Researcher: The target is the phage tail assembly chaperone from Alloalcanivorax xenomutans, possibly one domain of it.
Target sequence: MSKRVYCFDYATGRYTGRDEALPDPEGGQPMVPGNATLVAPPQPSSDGEVAVWRSRTASWELVPDYVEEDVLNDSPLSEEQLATAARRHRNGLLRGCDWTQVPDSPLGESERQEWQMYRQALREVPEQEGFPTEINWPASPASN
Starting binder, the first incumbent: SLKSMREVIREVLEEYRGKASQEHFNDVIDSLRDLFYSRDKSKVVELAKKNPDVYRALKELLERREERFHNAGDSKKLNKVIRVYALLQ

This is the structural model for those sequences.
């Protein structure tokens, strides 16, 4: 006899709907997919809530739905902490394009100059008026 | 093109599948989901610092998001991701 299963998105755990577990042709327990559970989700109490699967407790939790930009709006960080983080990112970008500055780089002169201008803009990030809270990151020449 | 936060979480989870016990993997999954839905990232990140596998998974997820938003020229989203990464450090 097939069993009702309740599916969720593998990454986010969000409830995605109901399905039927495949019956075992030899009469054993139904197969439950890895992104499904036999536990029915609770009904959301408002339009902004979704049911999310909690793997550690084998239960559903009602949470506010994700909105990509909303999640990142608040920060408890000081400007000093932000400055440190921004410099870390900037330094990583500089390291990522060190290859453009070696003597035997495969770049032509025009491309090498574009990378030099990009790297100079990166070095000047801490001098931007909005640093460290509102940084305008230079565009990488590789994005062309 | 940009990938959503959902897809980045999925890619990180696939890299961790089979590397640890099921219980430990479940901790990673739930922690990444907490980061995904939480309005208070500092508490989620603080808990992750106490679990090395979760810490590494979150760090990788955030670094992939930094790269993607930088390549897309989206400084607003990049600055927001940098803030969350700073909490993890």
């Amino acid at each position: 006899m097939s069993k009702r299963v309740y599916c969720f998105d593998y990454a986010t755990g969000r409830y995605t709907g109901r399905d039927e577990a495949l019956p075992d042709p030899e009469g054993g327990q139904p197969m439950v997919p890895g992104n499904a559970t036999l536990v029915a989700p609770p009904q959301p109490s408002s339009d902004g809530e979704v049911a999310v699967w909690r793997s550690r407790t084998a239960s559903w939790e009602l949470v506010p739905d994700y909105v990509e930009e909303d999640v990142l709006n608040d920060s408890p960080l000081s400007e000093e902490q932000l400055a440190t983080a921004a410099r870390r990112h900037r330094n990583g970008l500089l390291r990522g394009c060190d290859w453009t500055q070696v003597p035997d780089s495969p770049l032509g002169e025009s491309e090498r100059q574009e990378w030099q201008m990009y790297r100079q803009a990166l070095r000047e990030v801490p001098e931007q008026e909005g640093f460290p809270t509102e940084i305008n990151w230079p565009a990488s020449p590789a994005s062309n | 093109s940009l990938k959503s936060m959902r897809e980045v979480i999925r890619e990180v989870l696939e890299e961790y599948r089979g590397k640890a016990s099921q219980e430990h993997f479940n901790d990673v999954i739930d922690s990444l989901r907490d980061l995904f839905y939480s309005r208070d990232k500092s508490k989620v990140v603080e808990l992750a610092k106490k679990n090395p596998d979760v810490y590494r998974a979150l760090k990788e997820l955030l670094e992939r998001r930094e790269e993607r938003f930088h390549n897309a020229g989206d400084s607003k989203k990049l600055n927001k991701v940098i803030r969350v990464y700073a909490l993890l450090q």

Modeller: Structures and binding verdicts alike are computed, the verdicts from a score on each modelled interface; nothing here is measured.

Researcher: Trial 1 is N79G, in the binder's last helix. What happens when that side chain goes?

Modeller: N79G is predicted to be damaging, so the incumbent stays. N79 hydrogen-bonds through its side chain to the target's I135 backbone and to W137, and also rests against I135. G79 keeps none of this, and nearby L78 loses its contact with the target's H89. The likely reason is simple: glycine has no side chain to replace the amide.

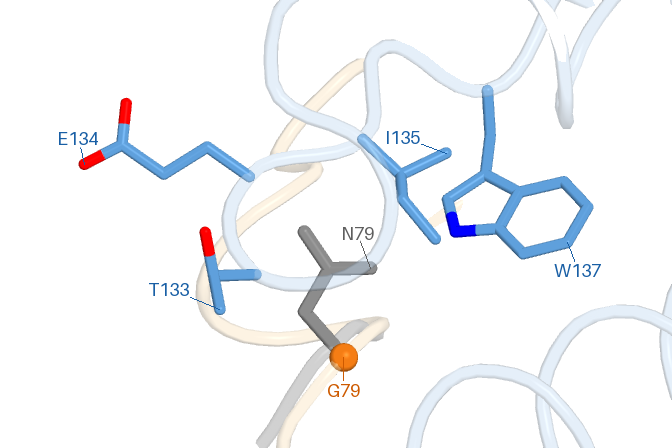
N79G beside the target's T133, E134, I135 and W137, with the old side chain in gray, the new one in orange and target residues in blue. These views use one predicted model apiece and draw its polar contacts as dashes; a bond that most other predictions lack is treated as absent in the text.

Researcher: Trial 2 puts an aromatic on helix 2, D34Y. Does the position accept it?

Modeller: The mutation is predicted to be neutral, and the incumbent is kept. D34 forms a salt bridge with the target's R54 but also sits near E61, a like charge. Y34 gives up the salt bridge and lies against R54 instead. Contact with the arginine's side chain may roughly offset the lost charge pairing.

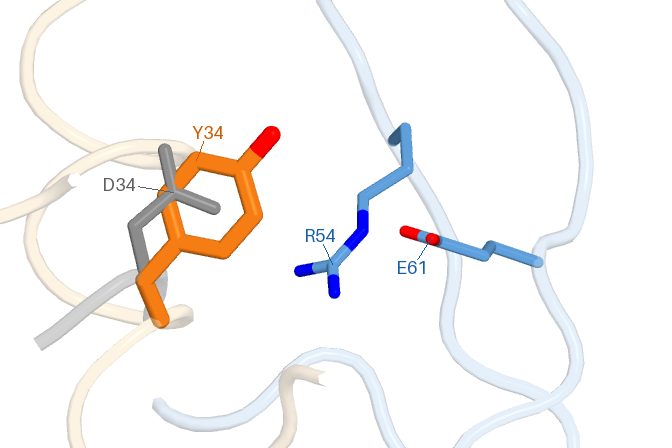
D34Y beside the target's R54 and E61.

Researcher: Trial 3 combines three mutations, I29K + H70Q + K77N, on helices 2, 4 and 5. How does the set fare?

Modeller: Computed binding goes up, and all three are carried forward. Residue 29 only grazes the target's S55 before and after. H70 touches L93 and Y118 and hydrogen-bonds to Y118; Q70 keeps L93, drops Y118, and hydrogen-bonds to H89 and the P138 backbone. K77 has a marginal contact with E68, and N77 has none. Q70 shows the clearest new contacts, but the mutations arrive together, so none can be credited alone.

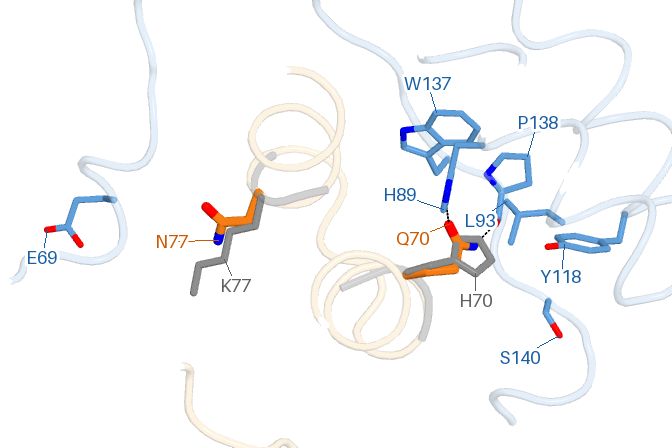
H70Q and K77N from the triple mutant, near the target's E69, H89, L93, Y118, W137, P138 and S140.

Researcher: Trial 4 adds a single hydroxyl on helix 2: F36Y. Does it matter?

Modeller: It scores level with the incumbent, which remains in place. F36 lies against the target's T12 and Y66; Y36 keeps T12 but loses Y66. The two side chains share an aromatic ring, which probably explains why the swap is tolerated.

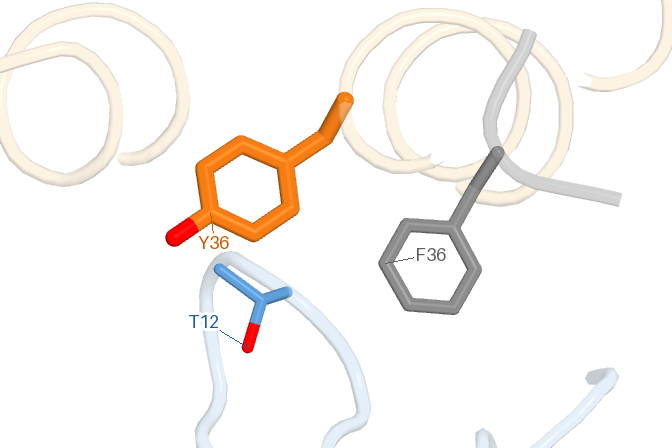
F36Y near the target's T12, with the old binder laid onto the new pose.

Researcher: Trial 5 is F69R on helix 4, where the phenylalanine has no steady contact with the target. Is that a free place for a charge?

Modeller: No: predicted affinity decreases, and F69 stays. R69 does form a salt bridge with the target's E68, yet the design scores below the incumbent. Elsewhere, E14 loses its hydrogen bond to Y10 and K41 its contact with L72. Since F69 isn't touching the target, it may be supporting the binder's own fold, though the contacts can't confirm that.

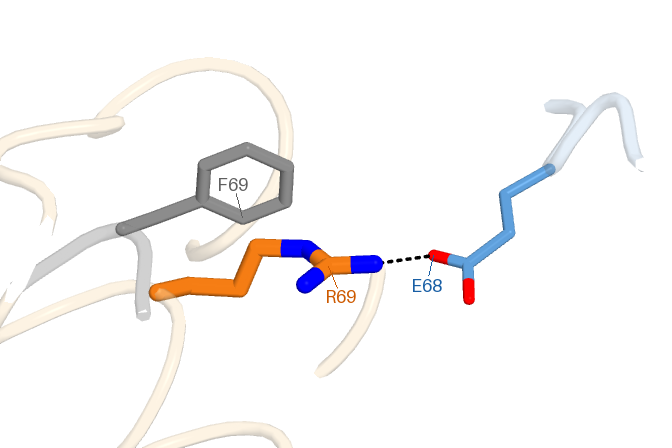
F69R reaching the target's E68.

Researcher: Trial 6 is L47E on helix 3, where the leucine just brushes the target's R56. What does an acid do there?

Modeller: It is predicted to be advantageous, and L47E joins the incumbent. E47 makes no steady contact itself. Around it, the D27 backbone and S31 each gain a hydrogen bond to R56, while R33 loses one to S55. A negative charge in the neighbourhood of the target's arginine may help at a distance, but that is an inference.

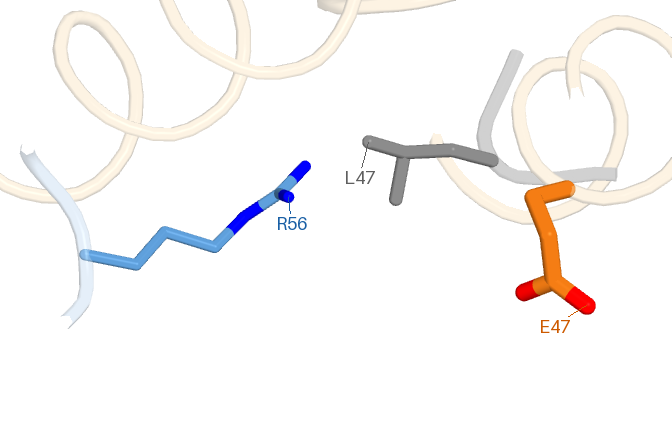
L47E in the neighbourhood of the target's R56.

Researcher: Trial 7 reverses a charge on helix 1, R17E. What changes around the target's Y10?

Modeller: Very little overall: the mutation is predicted to be tolerated without gain, so R17 stays. R17 only skims Y10, whereas E17 hydrogen-bonds to it. At the same time E14 loses its own hydrogen bond to Y10. One contact seems to replace another, which fits the level result.

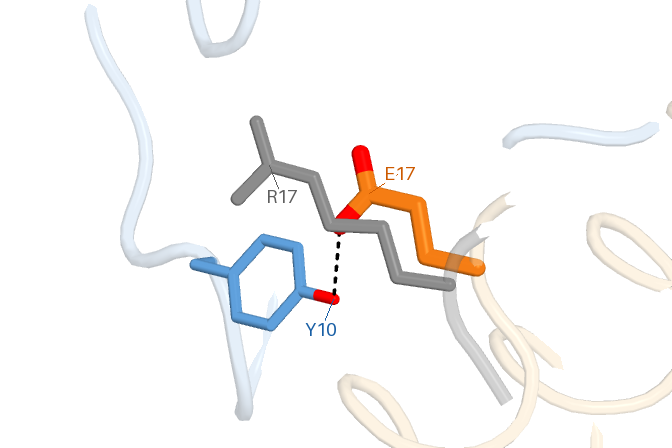
R17E beside the target's Y10.

Researcher: Trial 8 returns to position 34 with a greasy side chain, D34L. How does it compare with the tyrosine?

Modeller: It does less well: D34L is predicted to be deleterious, and D34 is retained. L34 touches the target's R54 but cannot form the salt bridge, and hydrogen bonds from the D27 backbone and S31 to R56 disappear. Y34 also lacked the salt bridge and still scored level, so that loss alone isn't a full explanation. Perhaps an aromatic ring suits the arginine better than an aliphatic chain does.

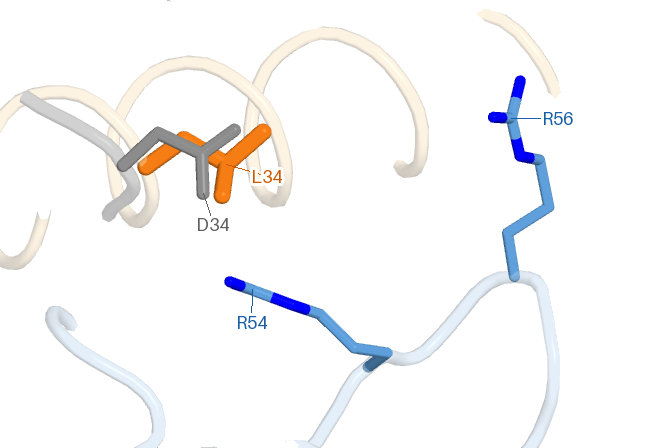
D34L near the target's R54 and R56.

Researcher: Trial 9 changes one of the carried-forward residues, N77D. Can an acid sit there?

Modeller: Predicted affinity decreases, and N77 is kept. Neither N77 nor D77 has a steady target contact. R6 loses its contact with the target's D9, R10 loses Y10, and S31 loses its hydrogen bond to R56. The original K77 grazed E68, so an added negative charge may be unwelcome near that acid, but the contacts don't settle it.

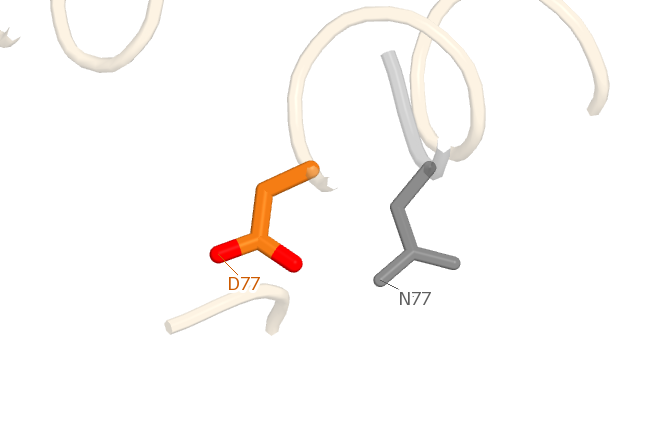
N77D, with the old binder laid onto the new pose and no target residue close enough to be drawn.

Researcher: Trial 10 removes a positive charge from helix 4, R65M. R65 barely reaches the target's E69; what follows?

Modeller: The design scores above the incumbent, and R65M is carried forward. M65 makes no steady contact. Elsewhere R6 gains a salt bridge with the target's E68 and contact with A11, and K29 gains a hydrogen bond to S55; R33 loses its hydrogen bond to the A11 backbone. None of this traces directly to the methionine, so the reason for the gain stays open.

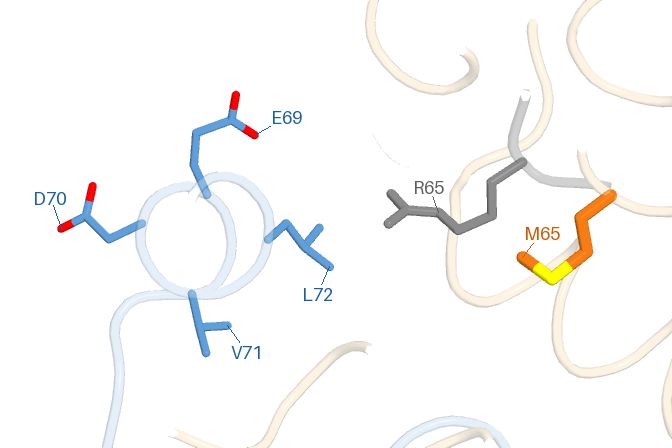
R65M near the target's E69, D70, V71 and L72.

Researcher: Trial 11 is S75L, on helix 5 near the target's W137. Does a larger hydrophobic side chain do better there?

Modeller: It is predicted to be damaging, so S75 remains. The serine's side chain hydrogen-bonds to the W137 backbone. L75 lies against N136 and W137 instead, and N79 loses its contact with I135. Leucine cannot make the serine's hydrogen bond, and the added surface contact apparently doesn't compensate.

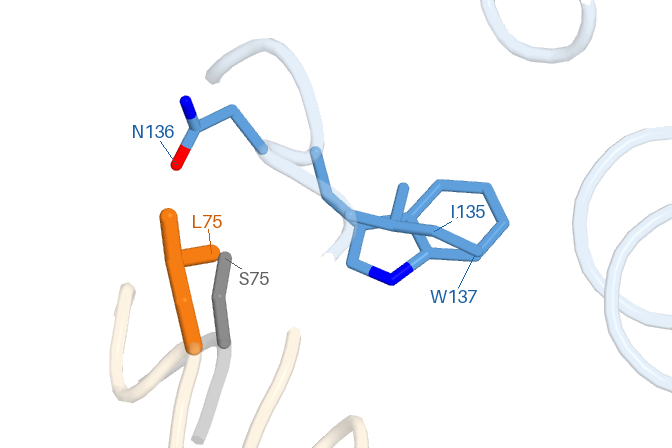
S75L beside the target's I135, N136 and W137.

Researcher: Trial 12 makes helix 2 more hydrophobic with N26L + K29Y + D30L. Does that face hold its place?

Modeller: Computed binding goes down, and the incumbent is unchanged. The whole pose shifts. N26 and K29 leave the target's S55, and D30 gives up its contacts with R54, S55 and R56, including side-chain hydrogen bonds to the backbone of the last two. In the new pose Y29 meets P44 and E49, while L26 and L30 find only marginal contacts. Losing polar groups probably weakens the original fit, but this trial can't say which mutation is responsible.

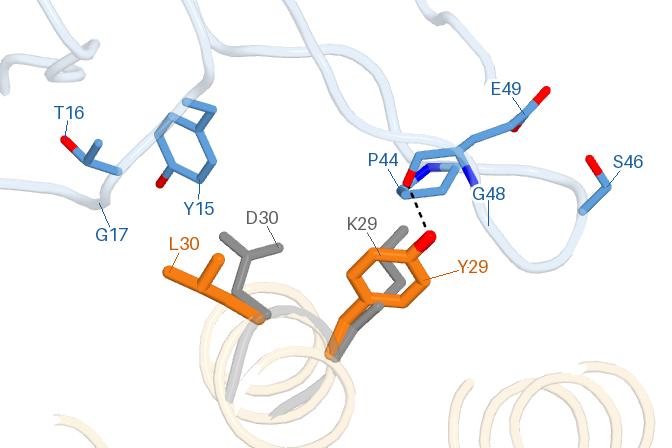
K29Y and D30L near the target's Y15, T16, G17, P44, S46, G48 and E49, with the old binder laid onto the new pose.

Researcher: Trial 13 alters three arginines at once: R10H + R39E + R83G. Are they expendable?

Modeller: Not as a group: the combination scores below the incumbent, and all three arginines stay. H10 still lies against the target's Y10. E39 loses a side-chain hydrogen bond to the D65 backbone and merely skims P64 and Y66. G83 loses a hydrogen bond to N73 and most of its contact with L82. The lost arginine contacts at 39 and 83 are plausible causes, but they aren't separated.

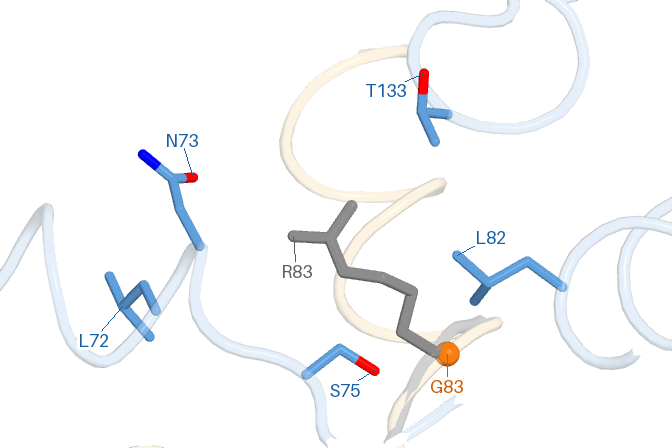
R83G from the triple mutant, near the target's L72, N73, S75, L82 and T133.

Researcher: Trial 14 is R6N + R83Y + A86L, which trades two arginines for other side chains and enlarges an alanine. What is the verdict?

Modeller: Predicted affinity decreases by a large margin, and the incumbent stands. N6 loses salt bridges with the target's D9 and E68, keeping only A11. Y83 loses the hydrogen bond to N73 but touches V71, L72, S75, P76 and L77; L86 reaches L77, Q81, L82 and A85. So hydrophobic contact grows while the prediction worsens sharply. The missing charge at position 6 may contribute, though the trial doesn't isolate it.

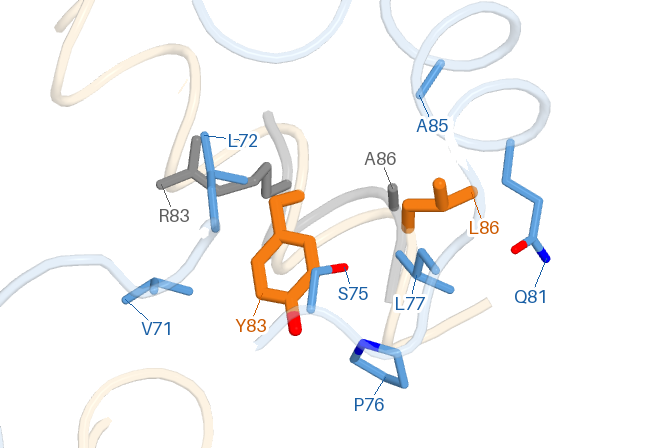
R83Y and A86L among the target's V71, L72, S75, P76, L77, Q81 and A85.

Researcher: Trial 15 is L78K, on helix 5, where the leucine meets the target's H89 and W137. Can a lysine take over?

Modeller: It is predicted to be strongly deleterious, so L78 stays. K78 has no steady contact with the target. E67 and Q70 pick up contacts with H89, and E63 with R88, but these don't rescue the score. A charged side chain is probably a poor replacement for a hydrophobic one against that tryptophan.

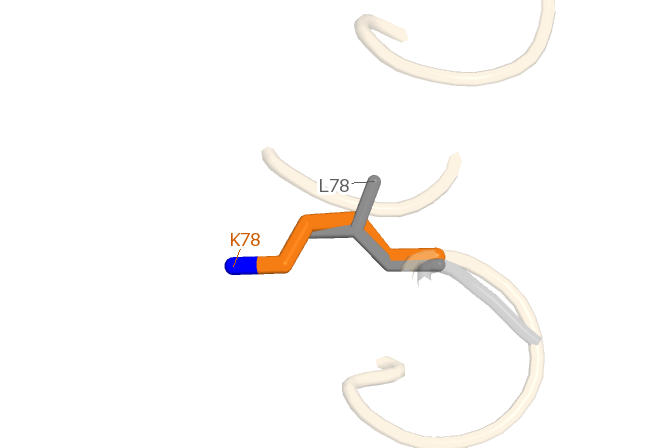
L78K, with the old binder laid onto the new pose and no target residue close enough to be drawn.

Researcher: Trial 16 tests N26L alone, one of the three mutations from trial 12. Does it behave differently by itself?

Modeller: Yes, it is predicted to be neutral, and the incumbent keeps N26. L26 still rests against the target's S55. Some neighbouring hydrogen bonds change: D30 gains one to S55, while K29 loses one there and the D27 backbone loses one to R56. The harm in trial 12 therefore needs K29Y, D30L or their combination; N26L alone doesn't account for it.

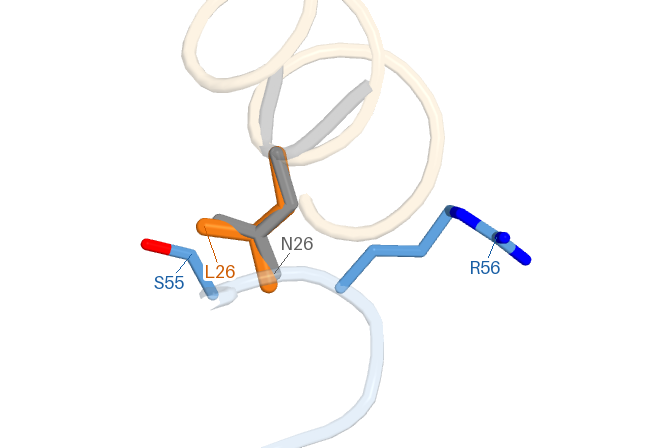
N26L beside the target's S55 and R56.

Researcher: Which design is best overall, then?

Modeller: The incumbent after trial 10, carrying I29K + H70Q + K77N + L47E + R65M. It scores far above the start, with a confidently predicted interface; real binding remains untested.
Final binder sequence: SLKSMREVIREVLEEYRGKASQEHFNDVKDSLRDLFYSRDKSKVVEEAKKNPDVYRALKELLERMEERFQNAGDSKNLNKVIRVYALLQ

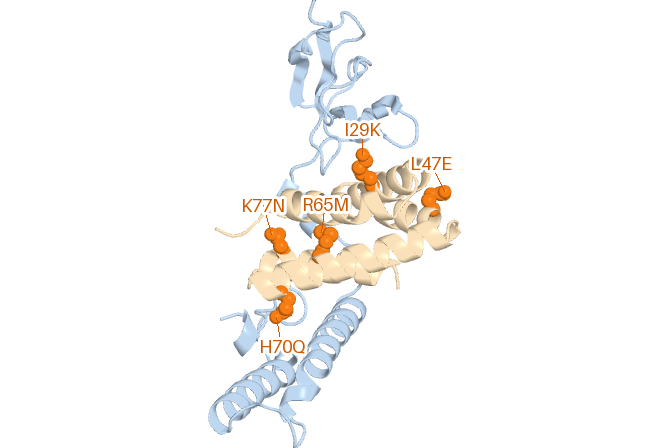
The whole final complex, with the target in pale blue, the binder in pale orange and the side chains that differ from the start as orange spheres.

Researcher: What does this target want from a binder?

Modeller: The predictions favor a polar and hydrophobic mix on helix 5: an amide at N79 and a small hydroxyl at S75 for the target's I135–W137 stretch, with a hydrophobic L78 against H89 and W137. Glycine at 79, leucine at 75 and lysine at 78 are best avoided.

On helix 2, position 34 faces the target's R54 and accepts aspartate or tyrosine, but not leucine. Position 36 accepts either aromatic tried, and 26 tolerates asparagine or leucine. Keeping K29 and D30 polar looks prudent, since changing them together with N26 shifts the pose.

On helix 1, R6 pairs with the target's acids D9 and E68, and is worth keeping, as are R39 and R83; the evidence for all three comes from combined mutations. Position 17 tolerates either charge.

Contact isn't the whole story. Arginine at 69 and aspartate at 77 are disfavored, while glutamate at 47 and methionine at 65 are favored, all at positions with little or no direct contact in the incumbent. Q70 makes good polar contacts, but its share of the gain in trial 3 is unknown. Above all, extra hydrophobic contact doesn't reliably make up for a lost polar partner.